# Designing an antibody Fv against tetratricopeptide repeat protein 9A

The target is tetratricopeptide repeat protein 9A from Percomorphaceae, or possibly one domain of it.

Target sequence: MTIACLLQSELVNYERVKEYCLKVLSHQRDHFKAMYRAGIAFYHLGDYDCALRYLRDAKNREPSDTNVLRYIQLTEMKMIKSGQRDREMGKETQG

Starting design, with VH and VL each numbered sequentially: VH: EVQLVESGGGLVKPGGSLKLSCAASGFTFSNYDMSWVRQTPEKRLEWVAMIKQDGSKKYYPDSVKGRFTISRDNAKNTLYLQMSSLRSEDTAMYYCARDGDVAGMDYWGQGTLVTVSS VL: DIQMTQSPASQSASLGESVTITCLASQTVHVFVAWYQQKPGKSPQLLIYAAEFLADGVPSRFSGSGSGTKFSFKISSLQAEDFVSYYCQQDDGHPWTFGGGTKLEIK

Structure prediction before any mutation:
Amino acid sequence: MTIACLLQSELVNYERVKEYCLKVLSHQRDHFKAMYRAGIAFYHLGDYDCALRYLRDAKNREPSDTNVLRYIQLTEMKMIKSGQRDREMGKETQG
Amino acid sequence: EVQLVESGGGLVKPGGSLKLSCAASGFTFSNYDMSWVRQTPEKRLEWVAMIKQDGSKKYYPDSVKGRFTISRDNAKNTLYLQMSSLRSEDTAMYYCARDGDVAGMDYWGQGTLVTVSS
Amino acid sequence: DIQMTQSPASQSASLGESVTITCLASQTVHVFVAWYQQKPGKSPQLLIYAAEFLADGVPSRFSGSGSGTKFSFKISSLQAEDFVSYYCQQDDGHPWTFGGGTKLEIK
């Protein structure tokens, strides 16, 4: 089962996508598609720090790839919303 | 405040040419990729061209490739679509659209009608 | 080309009900699906981008979800102004393509 086949599912198993991409990267550190797909998997698993790290690495290898840039922006938007929620909950518990 | 106003549509015979314009205002035009989208009489939507904010790259579907040319003049805040070798299936309402930073086309003009008929 | 198969083509519903519209992509488009509303005689208006994000000014009764090949668009608590047409679109890969549309009619 290839990484591309896993992504074609109606219900994508991002834990499995992550596992395969990390295995590829353990053998080929600079593999663009594996970096990109690992970033996507981490994004959907909610690990935005890892998603951003892998997506930025992918950007460094292919700086003009628009979908990588779009995923970076989406990840940053998710991180902002998470930070806003934490700040609002903190205010409510203090007051 | 974002406004996109298309012009240049009309009736043209098959094989003819037409140039559409889209005047943009209310935003920094040179910071956005821009698209043309058409809607057929059957209400089907079809993307027909996209141009990067600096004009460096242009993209087309096979249905119009070689016949349509998208261009922009960032000094005039204007997007263009040069259409040639027009066919009856090119009959549609043509919309100018601003591509969003992340995804989607977030602002659309009112459209300009192109009718290709004998 | 990536085909977007949108269903249903038409849907009847009553005020206050919820409806769900589906788009199936012929290959993965990751999250890059947008949803548009089109009122009669008007141009399309963006409602949802990147599968789940509301465009500015869009009421929270509109929502979207999905990744990979299957995408859903939901309107909760239908209002009179919602009985118009809706389109999905992928913008993952060129050429960008639209679904066939769904006309929502008041029952």
């Amino acid at each position: 089962m290839t990484i591309a086949c896993l992504l074609q599912s109606e219900l994508v198993n991002y834990e499995r996508v992550k596992e395969y991409c990390l295995k590829v990267l353990s053998h080929q550190r600079d593999h663009f598609k594996a970096m990109y797909r690992a970033g996507i998997a981490f994004y959907h698993l909610g690990d935005y720090d890892c998603a951003l790290r892998y997506l930025r690495d992918a950007k460094n290898r292919e700086p003009s790839d628009t979908n990588v840039l779009r995923y970076i922006q989406l990840t940053e938007m998710k991180m902002i919303k998470s930070g806003q929620r934490d700040r609002e909950m903190g205010k409510e518990t203090q007051g | 405040e974002v406004q996109l106003v298309e012009s240049g549509g009309g009736l043209v015979k098959p094989g003819g040419s037409l140039k559409l314009s889209c005047a943009a205002s209310g935003f920094t035009f040179s910071n956005y990729d821009m698209s043309w989208v058409r809607q057929t009489p059957e209400k089907r939507l079809e993307w027909v061209a996209m141009i990067k904010q600096d004009g460096s790259k242009k993209y087309y579907p096979d249905s119009v490739k070689g016949r349509f040319t998208i261009s922009r003049d960032n000094a005039k805040n204007t997007l263009y679509l040069q259409m040639s070798s027009l066919r009856s299936e090119d009959t549609a309402m043509y919309y100018c659209a601003r591509d969003g930073d992340v995804a989607g086309m977030d602002y659309w003009g009112q459209g300009t009608l192109v009718t290709v008929s004998s | 080309d990536i085909q977007m198969t949108q269903s249903p083509a038409s849907q009847s519903a009553s005020l206050g009900e919820s409806v769900t519209i589906t788009c199936l992509a012929s290959q993965t488009v990751h999250v890059f699906v947008a949803w548009y509303q089109q009122k009669p005689g008007k141009s399309p208006q963006l409602l949802i981008y990147a599968a789940e994000f509301l465009a500015d000014g869009v009421p929270s009764r509109f929502s979207g979800s999905g990744s990979g090949t299957k995408f859903s668009f939901k309107i909760s608590s239908l209002q009179a102004e919602d009985f118009v047409s809706y389109y999905c679109q992928q913008d993952d890969g060129h050429p960008w393509t639209f679904g066939g549309g769904t006309k929502l009619e008041i029952k």

All structures and binding outcomes here are computer predictions, not measurements.

1. What happens when VL E52D and VL D91Y are made together? VL Glu52 in CDR-L2 forms a salt bridge with target Lys78, while VL Asp91 in CDR-L3 holds target Arg70 through a salt bridge and a backbone hydrogen bond. Predicted affinity is higher, and both replacements are kept. The shorter Asp52 still reaches Lys78. Tyr91 keeps the backbone bond and lies against Arg70, which now pairs with VH Asp101, although a few contacts elsewhere disappear. An aromatic ring may suit arginine's flat charged group, but neither replacement can be credited alone.

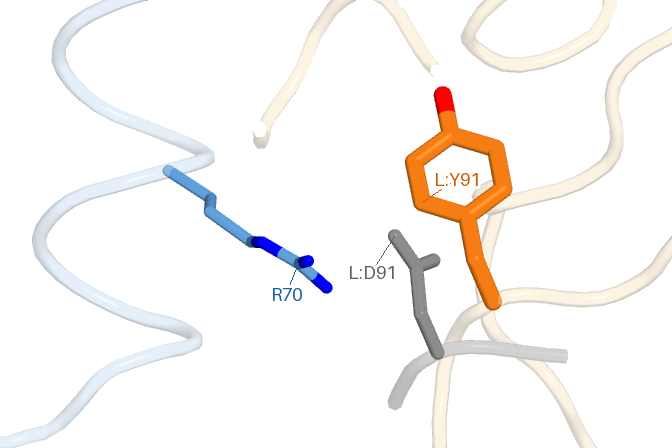
VL D91Y beside target Arg70, with the old side chain in gray, the new one in orange and the target in blue. In every panel, a dashed line is a polar contact in that particular model; some don't hold up in repeat predictions, and the text doesn't count them.

2. How does the design respond to VH D101F, which removes the CDR-H3 aspartate now paired with target Arg70? The replacement is computed to be favorable and joins the best design so far. Phe101 rests against target Leu69 and Arg70 and makes a backbone hydrogen bond to the arginine. VL Asp92 regains a backbone bond to target Asn67, while VL Phe32 loses contact with target Leu74. Packing at this site seems to be worth more than the salt bridge it replaces.

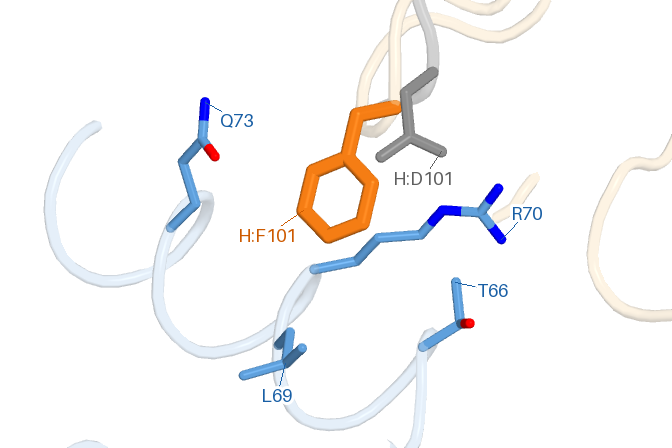
VH D101F with target Thr66, Leu69, Arg70 and Gln73.

3. What about VL F32E together with VL D52E? VL Phe32 in CDR-L1 sits among target Asn67, Arg70 and Tyr71, and VL Asp52 pairs with target Lys78. The predicted effect is strongly negative, so both are discarded. The model finds no reliable binding arrangement. Because glutamate at position 52 already reached Lys78 in the starting design, suspicion falls on the loss of the ring, though this trial cannot separate the two.

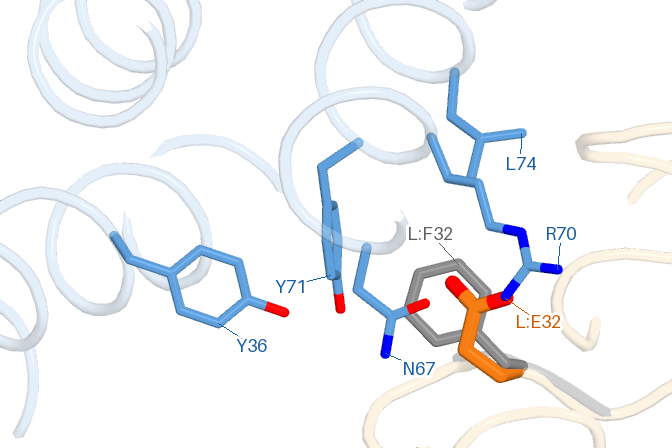
VL F32E laid onto the earlier design's pose, with target Tyr36, Asn67, Arg70, Tyr71 and Leu74.

4. What does adding a hydroxyl to each of two rings do, through VH F101Y and VL F32Y? VH Phe101 touches target Leu69 and Arg70, and VL Phe32 touches target Asn67, Arg70 and Tyr71. By the model, this variant is far less likely to bind, and it is dropped. Its placement is too uncertain to read contacts from. Either hydroxyl might crowd the interface or be buried without a partner.

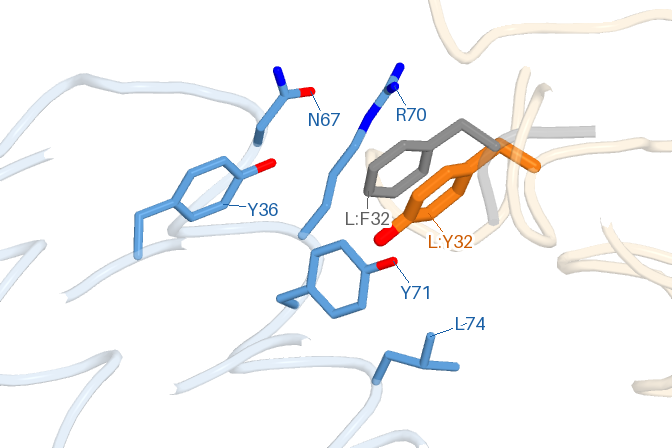
VL F32Y with target Tyr36, Asn67, Arg70, Tyr71 and Leu74.

5. How does VL T28D fare? VL Thr28 in CDR-L1 lies against target Leu7 and Gln8 and hydrogen-bonds to the Leu7 backbone. The replacement is predicted to be harmless but brings no gain, so threonine stays. Asp28 only grazes Leu7, and VL Asp92 loses its backbone bond to target Asn67. The threonine's contacts apparently contribute little.

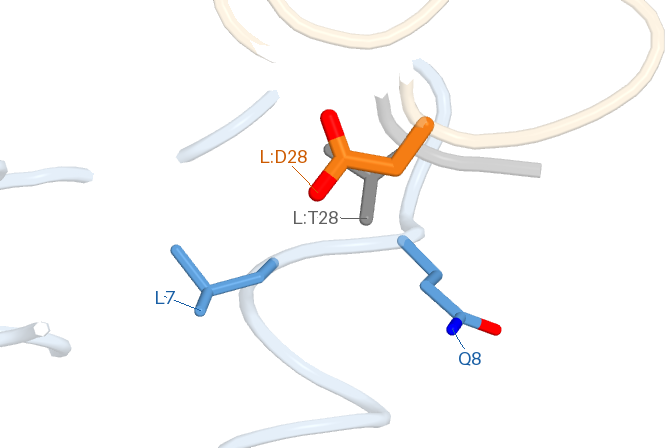
VL T28D with target Leu7 and Gln8.

6. What follows from VL F53I, which trades one hydrophobic side chain for another? VL Phe53 in CDR-L2 covers target Leu74, Met77 and Lys78. Predicted affinity is much lower, and phenylalanine is retained. No dependable pose emerges, but a shorter, branched side chain probably cannot span this stretch of helix as a flat ring does.

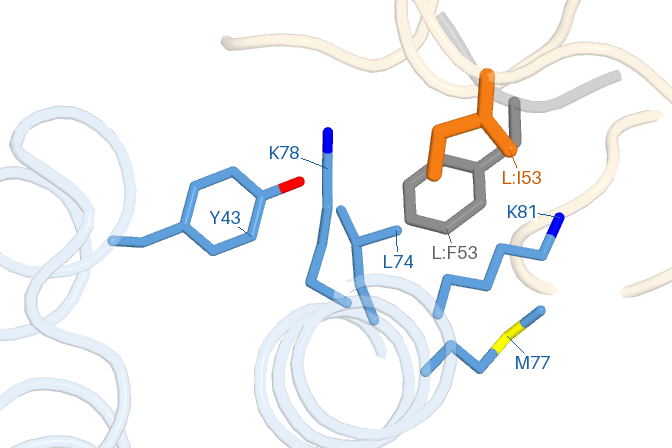
VL F53I with target Tyr43, Leu74, Met77, Lys78 and Lys81.

7. What does VL F32E do by itself? It puts an acid in place of the ring that touches target Asn67, Arg70 and Tyr71. The change is computed to be highly unfavorable and is not kept. The model again cannot place the binder with confidence, and this replacement is enough to account for trial 3. Even with an arginine nearby, the site seems to prefer a ring's broad surface to a negative charge.

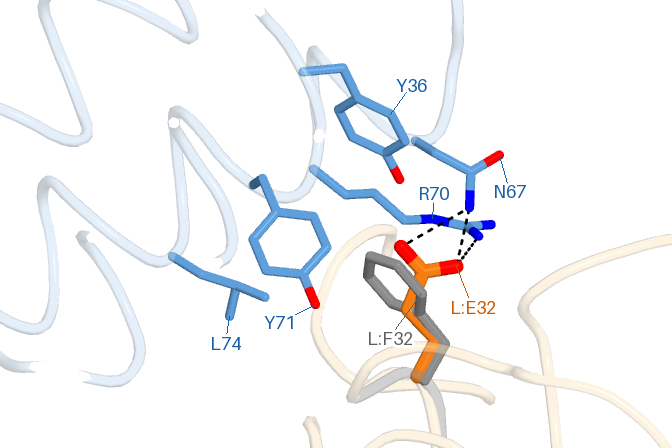
VL F32E with target Tyr36, Asn67, Arg70, Tyr71 and Leu74.

8. Where does VL H30Q lead, given that VL His30 in CDR-L1 leans on target Tyr71? Predicted affinity is about the same, so histidine remains. Gln30 keeps the Tyr71 contact and adds packing and a hydrogen bond with target Tyr36. The new bond may do no more than replace one made with water.

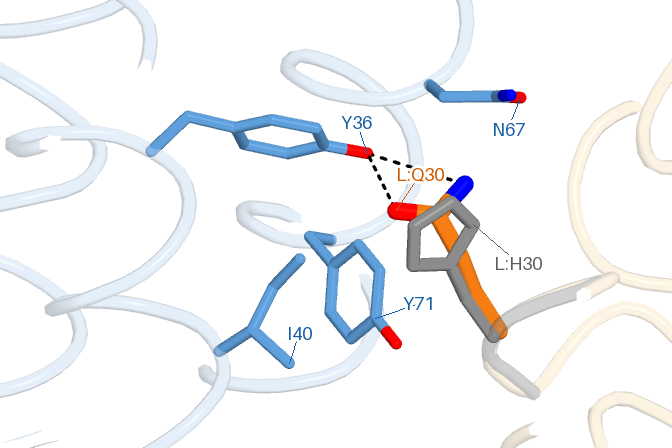
VL H30Q with target Tyr36, Ile40, Asn67 and Tyr71.

9. What is the effect of VH F101Y alone? VH Phe101 lies against target Leu69 and Arg70, with a backbone hydrogen bond to the latter. The replacement is predicted to be very harmful and is rejected. Tyr101 still touches Arg70 but loses Leu69 and the backbone bond. VL Tyr91 also stops packing against the arginine, and VL Asp92 loses its backbone bond to target Asn67. The hydroxyl likely displaces the ring and disturbs its neighbors. This could explain trial 4, leaving the effect of VL F32Y unknown.

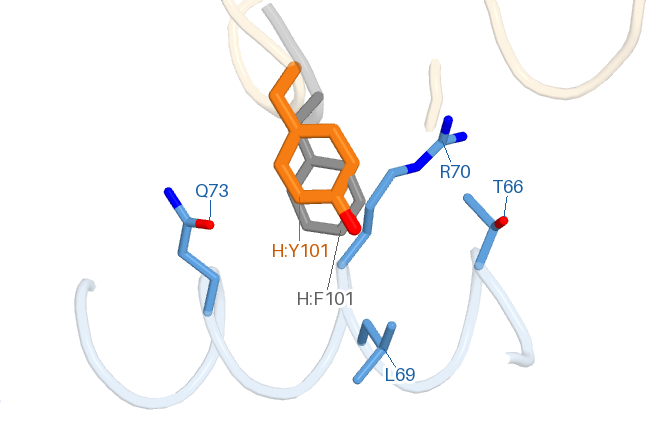
VH F101Y with target Thr66, Leu69, Arg70 and Gln73.

10. What happens with VL Y49E, at a framework position whose tyrosine rests on target Met77? The model makes this design much less likely to bind, so Tyr49 stays. There is no trustworthy structure to inspect, but a charged carboxylate is plausibly a poor partner for methionine's nonpolar side chain.

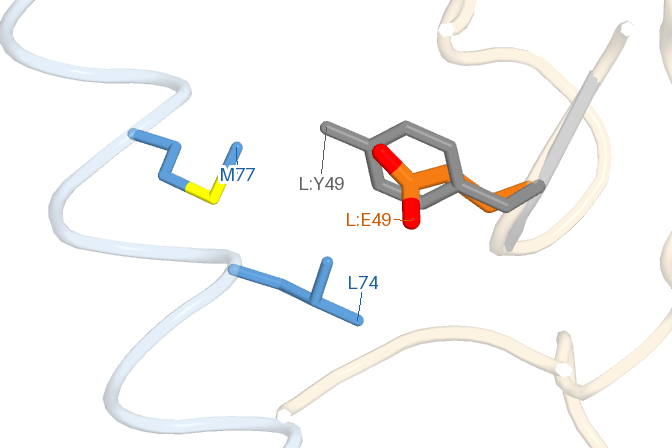
VL Y49E laid onto the earlier design's pose, with target Leu74 and Met77.

11. How do VL Y49F and VL F53L work as a pair? VL Tyr49 meets target Met77, while VL Phe53 meets target Leu74, Met77 and Lys78. Their predicted effect is sharply negative, and neither is carried forward. The pose is unresolved. Leucine may fall short at position 53 as isoleucine did, but the missing tyrosine hydroxyl could also matter.

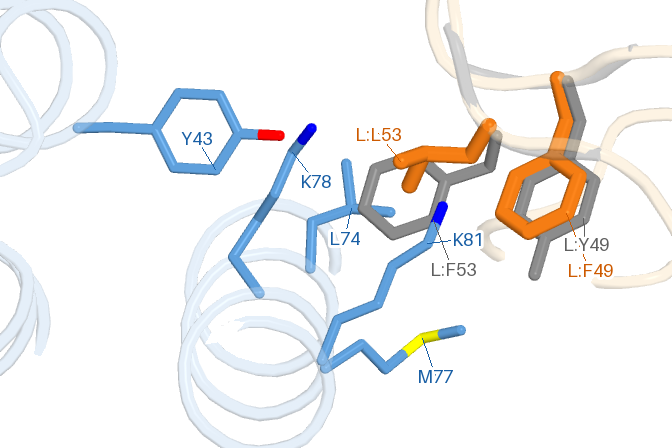
VL F53L and VL Y49F laid onto the earlier design's pose, with target Tyr43, Leu74, Met77, Lys78 and Lys81.

12. What comes of shrinking one side chain and enlarging another, with VH D99A and VL A50F? VH Asp99 in CDR-H3 just brushes target Arg70, and VL Ala50 in CDR-L2 sits against target Leu74. Predicted affinity is far lower, and the best design so far is unchanged. The model settles on no convincing complex. Phenylalanine may be too bulky for the alanine's space, or the aspartate may support its loop.

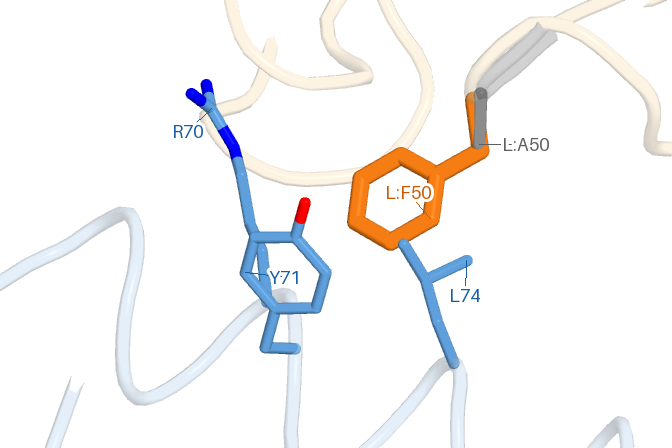
VL A50F laid onto the earlier design's pose, with target Arg70, Tyr71 and Leu74.

13. What does removing a charge with VL D92N do? VL Asp92 in CDR-L3 hydrogen-bonds to target Asn67 through both side chain and backbone. The replacement is predicted to be helpful and is kept. Asn92 preserves those bonds. Elsewhere, VL His30 regains contact with target Ile40, the VL Val31 backbone bonds to target Tyr71, and VL Thr69 bonds to the backbone of target Ser9. The unchanged local contacts do not explain the gain, but a neutral amide may cost less to bury and let VL settle closer.

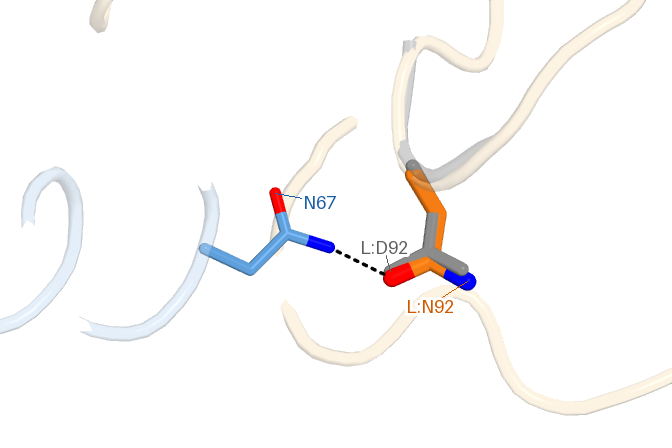
VL D92N with target Asn67.

14. What does removing a charge with VL D52S do, where VL Asp52 forms a salt bridge with target Lys78? It is computed to be strongly unfavorable, so aspartate is retained. The variant has no reliable pose. Both aspartate and glutamate pair with the lysine in earlier models, which suggests that the negative charge matters here.

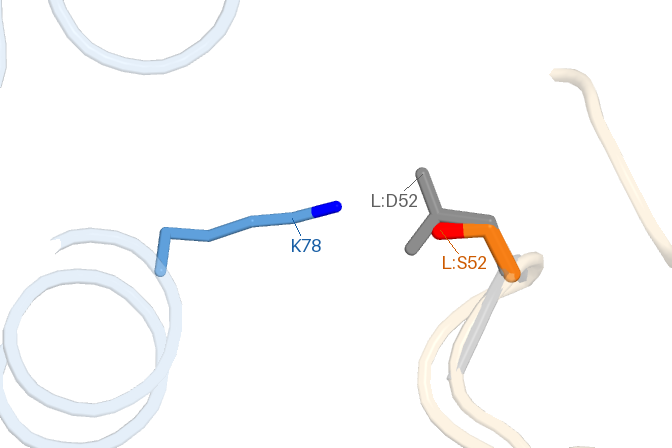
VL D52S laid onto the earlier design's pose, with target Lys78.

15. How does VH D99Y combine with VL F53L? VH Asp99 makes only glancing contact with target Arg70, while VL Phe53 spans target Leu74, Met77 and Lys78. The pair is predicted to be very harmful and is set aside. Tyr99 still hardly reaches Arg70, and Leu53 keeps only Lys78. Some contacts appear elsewhere, but VH Phe101 and VL Thr28 lose hydrogen bonds to the target. Reduced coverage of the helix would fit the other results at position 53, although leucine is never tested alone.

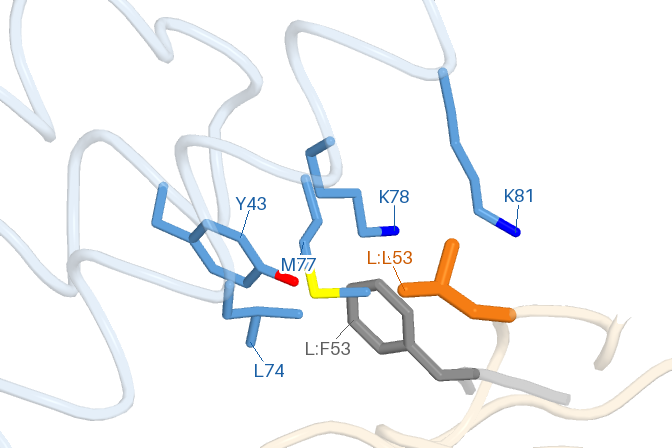
VL F53L with target Tyr43, Leu74, Met77, Lys78 and Lys81.

The best design overall comes from trial 13 and carries VH D101F with VL E52D, D91Y and D92N. Its predicted affinity is far higher than that of the starting design, and the model is moderately confident in its interface.

Final design: VH: EVQLVESGGGLVKPGGSLKLSCAASGFTFSNYDMSWVRQTPEKRLEWVAMIKQDGSKKYYPDSVKGRFTISRDNAKNTLYLQMSSLRSEDTAMYYCARDGFVAGMDYWGQGTLVTVSS VL: DIQMTQSPASQSASLGESVTITCLASQTVHVFVAWYQQKPGKSPQLLIYAADFLADGVPSRFSGSGSGTKFSFKISSLQAEDFVSYYCQQYNGHPWTFGGGTKLEIK

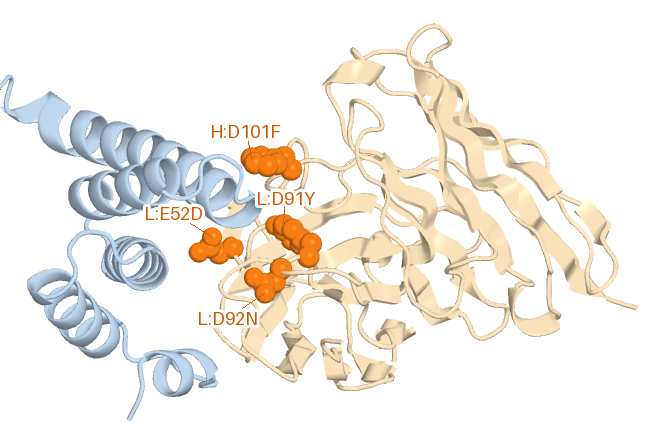
The whole final complex, with the target in pale blue, the binder in pale orange and side chains that differ from the start as orange spheres.

The predictions favor a binder that covers the target helix from Asn67 to Lys78 with aromatic rings. Around target Arg70, they favor phenylalanine at VH 101 and VL 32, alongside VL Tyr91, whose separate contribution is untested. Over target Leu74 and Met77, they favor keeping VL Phe53 and Tyr49, and perhaps the small VL Ala50. The ends of this stretch call for different polar partners: a neutral amide at VL 92 for target Asn67, and an acid at VL 52 for target Lys78. VL 28 and 30 appear more forgiving.

By the same predictions, the changes to avoid are glutamate at VL 32 or 49, a hydroxyl on the VH 101 ring, an aliphatic side chain at VL 53, and loss of the charge at VL 52.